# Tuning a minibinder against a phage tail assembly protein

The target is a phage tail assembly protein from Enterobacteriaceae.

Target sequence: MSFIRTIPLVFPITTANGVLSTLTVSTLTAKQVREIGKKFDADNDPSGFHALDQEFELAVAMTGQTDDIIAQLKKPDYNSLVVQVDRLTNYTTADLLEEEAAAKREAGEKADTITFLPDSPTLLVAIHDPVNGEMTEYRLQPPTVGLTRQLRIEKDAHRRGMMVASSCTGLHQDVIDQFHMPDFNHLMERVRDFLTQQGDFFQTETLTD

Starting binder sequence: SPFSDKEERIYERYLKFAAILERRAREKASGNPTDADIAEEIHARRQVRVYAFAVYFIILALLL

A model of the two together, with the target as the first chain:
Amino acid sequence: MSFIRTIPLVFPITTANGVLSTLTVSTLTAKQVREIGKKFDADNDPSGFHALDQEFELAVAMTGQTDDIIAQLKKPDYNSLVVQVDRLTNYTTADLLEEEAAAKREAGEKADTITFLPDSPTLLVAIHDPVNGEMTEYRLQPPTVGLTRQLRIEKDAHRRGMMVASSCTGLHQDVIDQFHMPDFNHLMERVRDFLTQQGDFFQTETLTD
Amino acid sequence: SPFSDKEERIYERYLKFAAILERRAREKASGNPTDADIAEEIHARRQVRVYAFAVYFIILALLL
């Protein structure tokens, strides 16, 4: 199951399977995005050509189209596609749901209220946990100071961050790797909040005396 | 520094391009962009995307 958006092509293209006049864009998992990122040397890219190649590979993966079909898109439609590639990769679940709600309000439709339980966030895209089967939510708690002190011996930034996220959720890193990017982005922002905010930030109630 | 040299370069490049995007966002309210402004923003947005995944972990390392 995926979260998807549909993009109309202003300039349809002719393919072997007929005329393509829309594209469906779906979210990728954190693992998929990391694996695509490994192919391109971001550290040494003065011309920006590696960034362009990564953009194209994300577009191919997120549309389920071949690279030949994506290469045939007229540039204005490719530009429209890249906007959604960026949003579905870099926005949080809350950001995407608010975009959907705002679009409904602009269209005169009733928009859903967006609510996340801070202790048990809902996944935009359900994933499969080998132990518990289908997951539609996860538990979220702050890490202990003891854990954060232990992580100082781990030199790899990615491994440290995954260890923190695993501790906060009780999930194995392989399960977190299967989070689709909007849900992964939400988790990482909550972990950042646990590391930076004071305790009263996490109180959801107003003072009632 | 808790980072390798590569991680520091990635973080520095991310901050450079993110600052460009912040400046472009402020300037859009005040006039029409030039072709150079548009090209600068497109390039910066692509670069930020390239670094964004790694930067999550680099930022977390700073916060431990």
């Amino acid at each position: 199951m995926s979260f998807i958006r549909t993009i109309p092509l202003v300039f349809p293209i002719t393919t072997a399977n007929g005329v393509l006049s829309t594209l469906t864009v779906s979210t990728l998992t954190a693992k998929q995005v990391r694996e695509i990122g490994k192919k391109f040397d971001a550290d040494n890219d003065p011309s920006g050509f590696h960034a362009l190649d990564q953009e194209f590979e994300l577009a191919v993966a997120m549309t389920g189209q071949t690279d030949d079909i994506i290469a045939q898109l007229k540039k204005p439609d490719y530009n429209s596609l890249v906007v959604q590639v960026d949003r579905l990769t870099n926005y949080t679940t809350a950001d995407l749901l608010e975009e959907e709600a705002a679009a409904k309000r602009e269209a005169g439709e009733k928009a859903d209220t967006i609510t996340f339980l801070p202790d048990s966030p809902t996944l935009l895209v359900a994933i499969h946990d080998p132990v518990n089967g289908e997951m539609t939510e996860y538990r979220l708690q702050p890490p202990t100071v003891g854990l954060t002190r232990q992580l100082r011996i781990e030199k790899d930034a990615h491994r440290r961050g995954m260890m923190v996220a695993s501790s906060c959720t009780g999930l194995h890193q392989d399960v977190i790797d299967q989070f689709h990017m909007p849900d992964f982005n939400h988790l990482m922002e909550r972990v950042r909040d646990f590391l930076t905010q004071q305790g009263d930030f996490f109180q959801t109630e107003t003072l009632t005396d | 520094s808790p980072f390798s040299d590569k991680e520091e370069r990635i973080y520095e490049r991310y901050l450079k391009f993110a600052a460009i995007l912040e400046r472009r966002a402020r300037e859009k309210a005040s006039g029409n962009p030039t072709d150079a402004d548009i090209a600068e923003e497109i390039h910066a947005r692509r670069q930020v995307r390239v670094y964004a995944f790694a930067v999550y972990f680099i930022i977390l390392a700073l916060l431990l």

All structures and binding effects here are computed predictions, and none has been tested by experiment.

## 1. F57M

Q: The starting binder is our first template, meaning the best design so far. Its Phe57, in helix 2, nestles among target Ala157, His158, Gly161, Met162, Phe184 and Met188. What does F57M do?

A: It is predicted to diminish binding, and the binder can no longer be placed reliably on the target. A flexible methionine probably fills this largely nonpolar pocket less well than a flat ring.

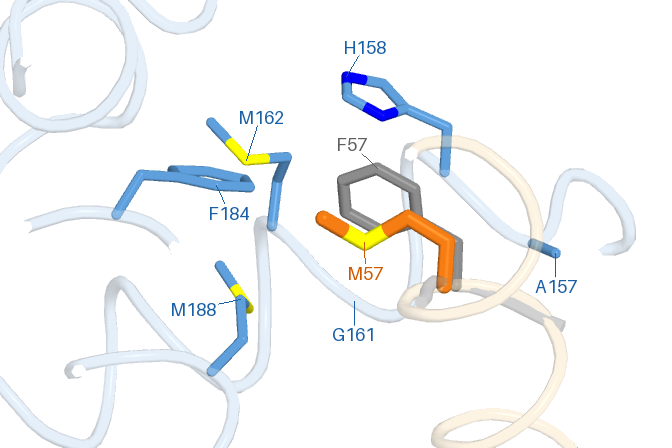
F57M beside target His158, Met162, Phe184 and Met188, with the old side chain gray, the new one orange and target residues blue. These views use one predicted model apiece and draw its polar contacts as dashes; some don't hold up in repeat predictions, and the text doesn't count them.

## 2. R46F

Q: Binder Arg46, in helix 2, rests against target Leu52 and forms a salt bridge with Glu55, though it also lies near the target's positive Lys75. How does R46F fare?

A: The modelled interface deteriorates sharply, leaving no dependable binding arrangement. Phenylalanine cannot pair with Glu55, which suggests that this attraction outweighs any repulsion from Lys75.

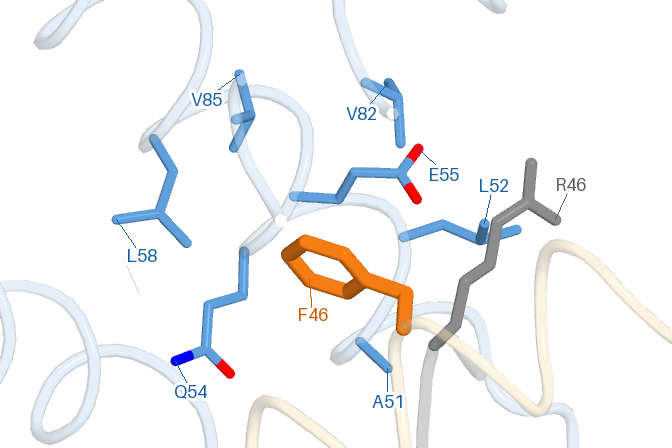
R46F with target Leu52, Glu55 and Leu58.

## 3. L63F

Q: At the end of helix 2, binder Leu63 lies against target Arg192, Leu195 and Thr196. What follows from L63F?

A: Predicted binding is essentially unchanged, so the template stays. The ring meets the same three residues, suggesting that this spot tolerates extra bulk without rewarding it. Elsewhere, binder Glu7 and Gln47 lose hydrogen bonds.

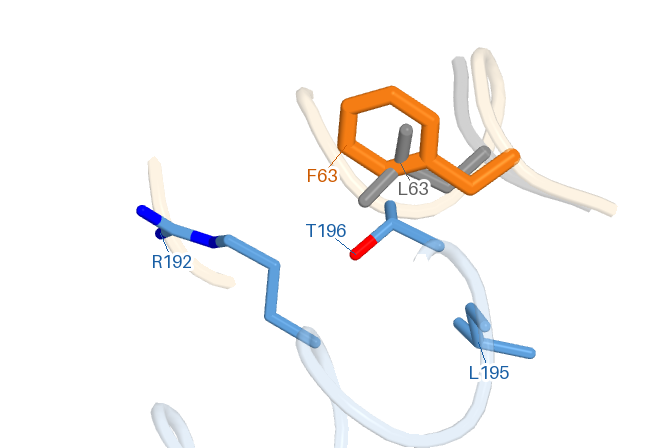
L63F with target Arg192, Leu195 and Thr196.

## 4. R13V

Q: Binder Arg13, in helix 1, only grazes target Ala42, Asp43 and Asp45. What happens with R13V?

A: The substitution is predicted to diminish binding greatly, and no trustworthy complex emerges. Such light contacts do not explain so large an effect. Positive charge near this acidic loop may matter, or the branched valine may unsettle the helix.

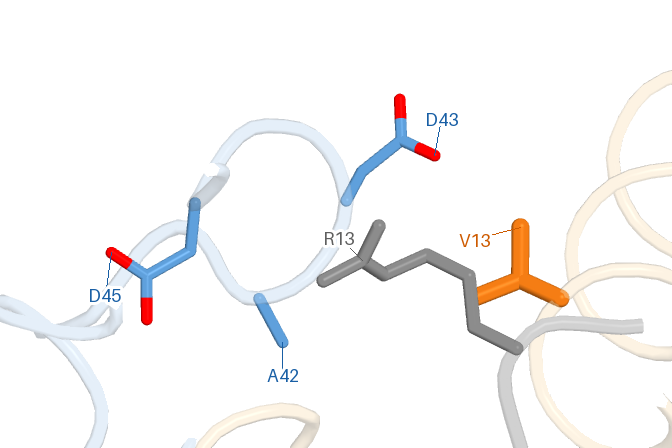
R13V overlaid on the template's pose, near target Ala42, Asp43 and Asp45.

## 5. R46W+A52L+A61Q

Q: In binder helix 2, Arg46 pairs with target Glu55, while Ala52 and Ala61 brush target Asn90 and Arg160, respectively. What is the effect of R46W+A52L+A61Q?

A: The modelled interface deteriorates severely, and the binder's placement becomes uncertain. No substitution can be blamed alone, although the result echoes design 2, where another aromatic residue replaces Arg46.

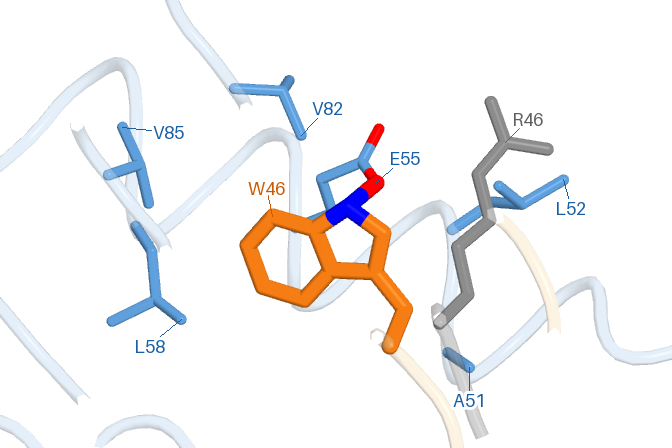
R46W with target Leu52, Glu55 and Leu58.

## 6. R49L+F57L

Q: Binder Arg49, in helix 2, forms salt bridges with target Glu55 and Asp86, and binder Phe57 occupies the pocket around target Met162 and Phe184. How does R49L+F57L compare?

A: Predicted binding diminishes steeply, with no well-defined complex to inspect. The design removes both a charge and a pocket-filling ring, and their costs cannot be separated here.

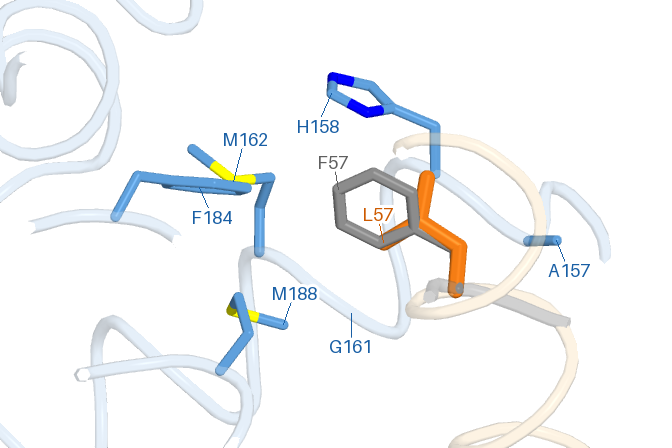
F57L with target His158, Met162, Phe184 and Met188.

## 7. Q47E+R49Q

Q: In helix 2, binder Gln47 hydrogen-bonds to target Asp45, while binder Arg49 bridges target Glu55 and Asp86. Where does Q47E+R49Q leave the design?

A: The modelled interface holds about level, and the template is retained. Binder Glu47 skims target His50 and Ala51, and binder Gln49 leans on target Leu58. The Arg49 salt bridges therefore appear dispensable, at least in this combination.

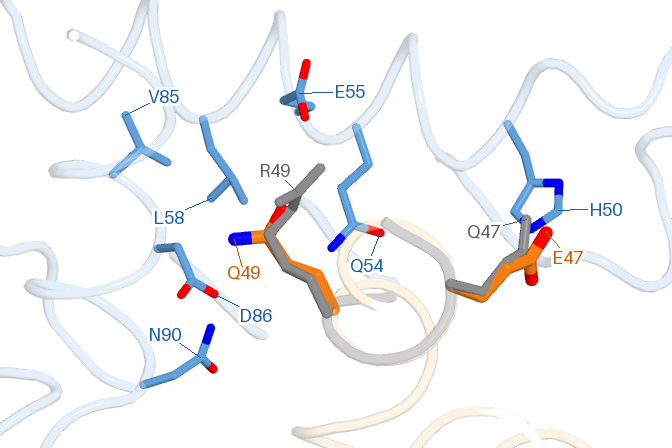
Q47E+R49Q with target His50, Glu55, Leu58 and Asp86.

## 8. A52S

Q: Binder Ala52, in helix 2, makes only glancing contact with target Asn90. What does A52S change?

A: Predicted binding hardly moves, and the substitution is set aside. Serine stays just as peripheral, its hydroxyl apparently finding no partner on the target. A few contacts lapse elsewhere, including the hydrogen bond from binder Gln47 to target Asp45.

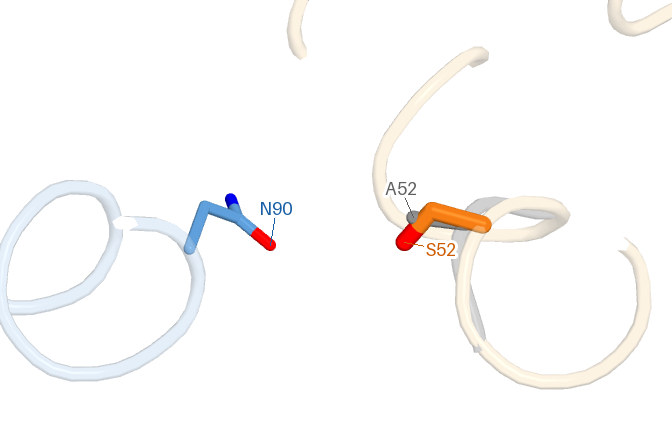
A52S beside target Asn90.

## 9. F53Y+Y56F

Q: In helix 2, binder Phe53 touches target Ala30, Arg34, Met181 and Phe184. Binder Tyr56 lies against target Phe184, Asn185 and Met188, hydrogen-bonding to Asn185. What comes of moving a hydroxyl with F53Y+Y56F?

A: Predicted binding stays about the same, as does the template. Tyr53 gains hydrogen bonds to target Arg34 and His158, while Phe56 keeps only its Met188 contact. A gain at one site may offset a loss at the other.

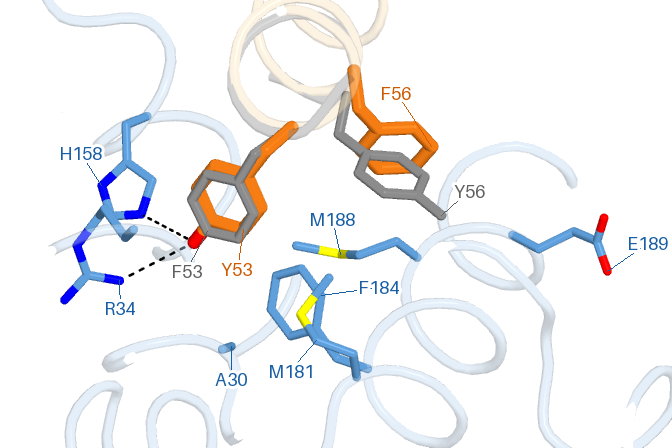
F53Y+Y56F with target Arg34, His158, Phe184 and Met188.

## 10. F53Y

Q: Binder Phe53 again starts among target Ala30, Arg34, Met181 and Phe184. What does F53Y do alone?

A: It is predicted to boost binding, and this design becomes the template. Tyr53 keeps a ring against target Phe184 and hydrogen-bonds to Arg34 and His158, probably satisfying both the nonpolar and polar sides of this site. By comparison, Y56F seems to cancel that benefit in design 9.

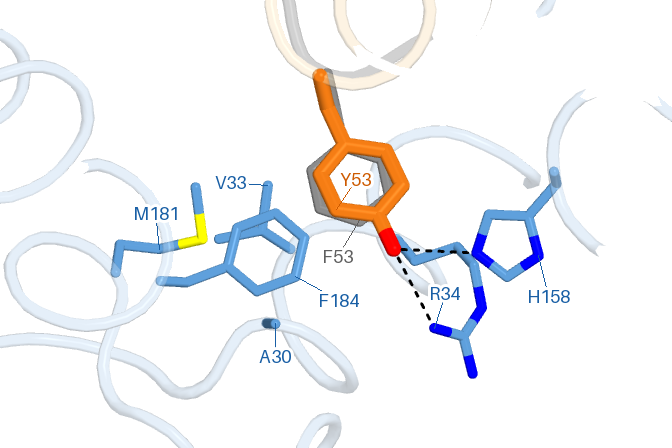
F53Y with target Arg34, His158, Met181 and Phe184.

## 11. E7D

Q: Binder Glu7, in helix 1, hydrogen-bonds to the backbone of target Ala157, close to the similarly charged Asp156. How does E7D play out?

A: The modelled interface deteriorates. Asp7 retains both the bond and the charge conflict, so its own contacts do not explain the result. The shorter side chain may shift the binder, since binder Lys6, Arg49 and Val50 each lose some packing.

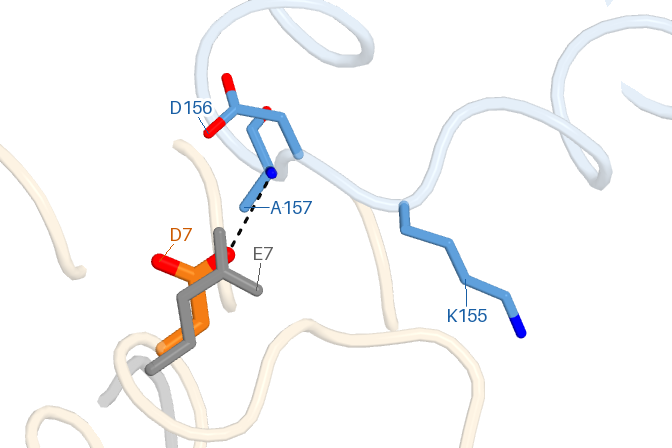
E7D with target Lys155, Asp156 and Ala157.

## 12. H43L+R49H

Q: In helix 2, binder His43 sits at the fringe of target Pro46, Ser47 and Gly48, and binder Arg49 pairs with target Glu55 and Asp86. What results from H43L+R49H?

A: The pair is predicted to diminish binding drastically, and the complex cannot be modelled with confidence. Design 7 tolerates losing Arg49, so histidine's shape or the change at position 43 is a likelier cause than the missing salt bridges alone.

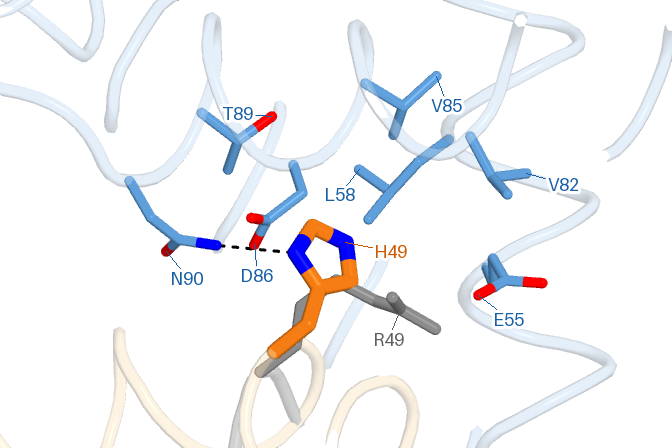
R49H with target Glu55, Leu58, Asp86 and Asn90.

## 13. R13K

Q: In the current template, binder Arg13 reaches from helix 1 to hydrogen-bond with the backbone of target Ala42. What about R13K?

A: The modelled interface is comparable, and arginine stays. Lysine forms a salt bridge with target Asp43 and a hydrogen bond to its backbone. Set beside R13V, this suggests that a long, positive side chain is what the position needs.

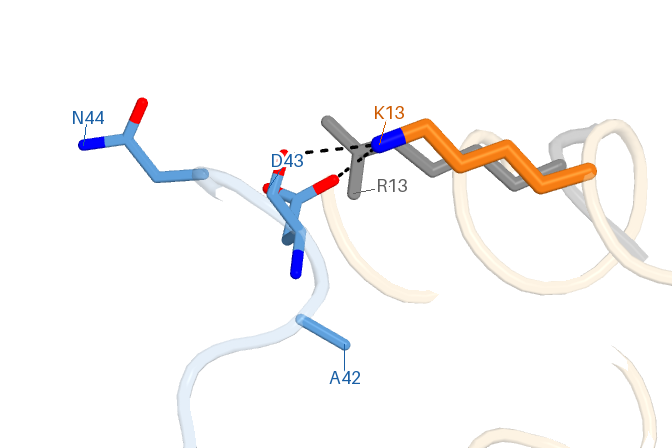
R13K with target Ala42, Asp43 and Asn44.

## 14. Y56K

Q: Binder Tyr56, in helix 2, contacts target Phe184 and Met188 and hydrogen-bonds to Asn185. How does the design respond to Y56K?

A: The modelled interface improves, and Y56K joins the template. Lysine gives up the ring's packing but keeps the Asn185 bond. Binder Tyr53 gains contact with target Val33, and binder Leu63 with target Arg192, while a few other contacts drop away. Given Y56F, a polar tip may matter more here than a ring.

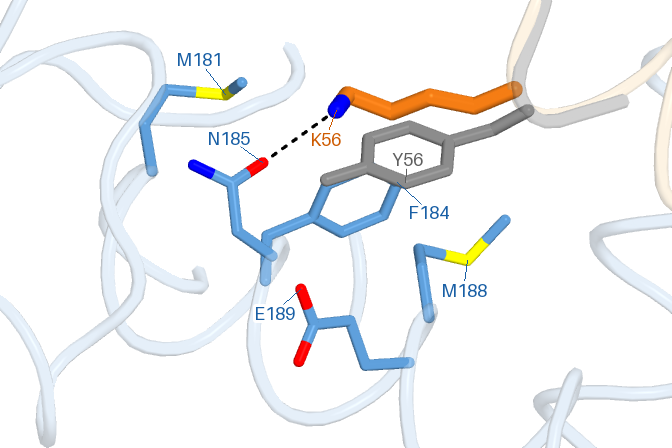
Y56K with target Phe184, Asn185, Met188 and Glu189.

## 15. R49N+V50F+L60I

Q: Along binder helix 2, Arg49 pairs with target Glu55 and Asp86, Val50 touches target Ala51, and Leu60 meets target Val191 and Arg192. What does R49N+V50F+L60I do?

A: Together they are predicted to boost binding, and all three carry forward. Asn49 hydrogen-bonds to target Asp86 and Asn90. Phe50 spreads across target Phe40, Asp41, Ala42, Asp45, His50, Ala51 and Gln54, while Ile60 meets target Gly161, Met188 and Val191. The ring plausibly fills space that valine leaves empty, but no design isolates its contribution.

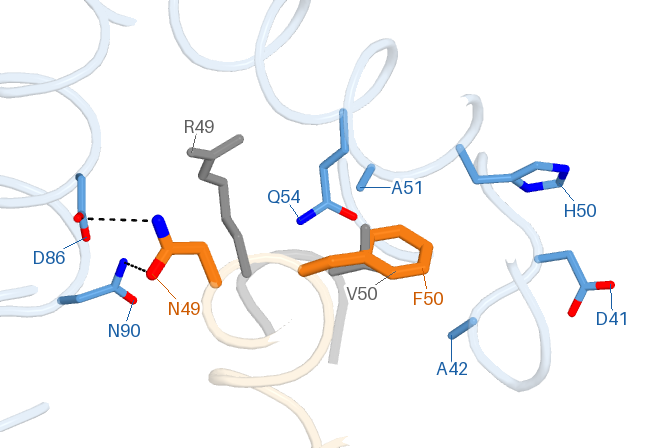
R49N+V50F with target Ala42, His50, Gln54, Asp86 and Asn90.

## 16. F3L+Y51L

Q: Phe3, in the binder's opening loop, just reaches target Arg160. Binder Tyr51, in helix 2, rests on target Ala42 and hydrogen-bonds to its backbone. How does F3L+Y51L fare?

A: The modelled interface improves, giving a new template. Leu3 remains marginal, and Leu51 touches Ala42 without the bond. Binder Arg13 now bonds to that backbone and contacts target Asp43, while binder Lys56 loses its bond to target Asn185. Smaller side chains may let helix 1 settle closer, though neither substitution can take sole credit.

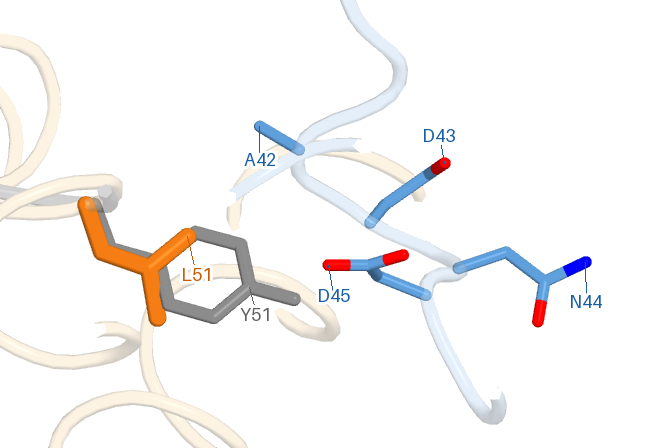
Y51L with target Ala42, Asp43, Asn44 and Asp45.

## 17. F57I+I60V

Q: In helix 2, binder Phe57 still occupies the pocket around target Met162 and Phe184, and binder Ile60 touches target Met188, Val191 and Leu195. What happens with F57I+I60V?

A: The pair is predicted to diminish binding, so the template stands. Ile57 loses target Ala157, Met162 and Met188, while Val60 trades target Leu195 for Gly161 and Val164. An underfilled pocket would fit the other Phe57 replacements, but Val60 may also contribute.

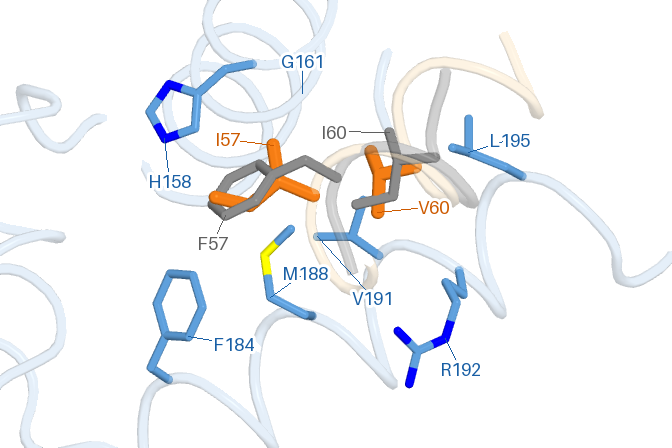
F57I+I60V with target His158, Gly161, Phe184, Met188 and Val191.

## What this target wants from a binder

Design 16 is the overall best. It carries F3L+R49N+V50F+Y51L+F53Y+Y56K+L60I, has a confidently modelled interface, and is predicted to bind far better than the starting binder.

Final sequence: SPLSDKEERIYERYLKFAAILERRAREKASGNPTDADIAEEIHARRQVNFLAYAVKFIIIALLL

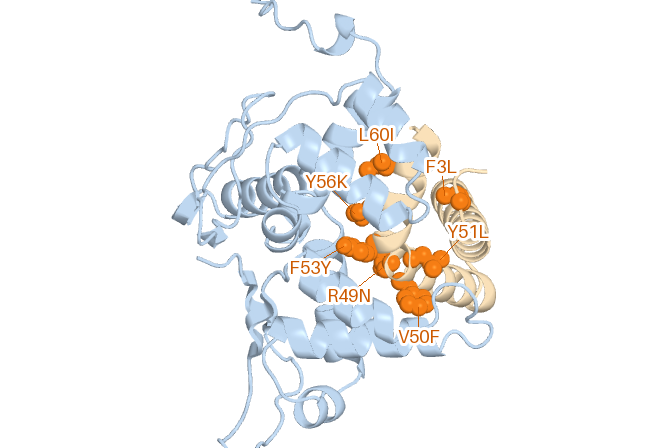
The whole final complex, with the target pale blue, the binder pale orange and side chains that differ from the start as orange spheres.

The predictions favor three aromatic anchors on binder helix 2. Phe50 lies against the target loop around Ala42, Tyr53 combines ring packing with hydrogen bonds to target Arg34 and His158, and Phe57 fills the pocket lined by target Met162, Phe184 and Met188. Binder Ile60, Leu63 and Leu64 extend this nonpolar strip to target Leu195.

Around that core, the models favor polar partners: binder Arg46 for target Glu55, arginine or lysine at binder position 13 for the acidic loop around target Asp43, and glutamate over aspartate at binder position 7. Lysine suits binder position 56, beside target Asn185. Binder Asn49 and Leu51 also fit, although they, like Phe50 and Ile60, are supported only in combination with other substitutions.

The predictions argue against replacing binder Phe57 with a nonaromatic residue, putting an aromatic ring at position 46, or placing valine at position 13, however slight that position's contacts first appear.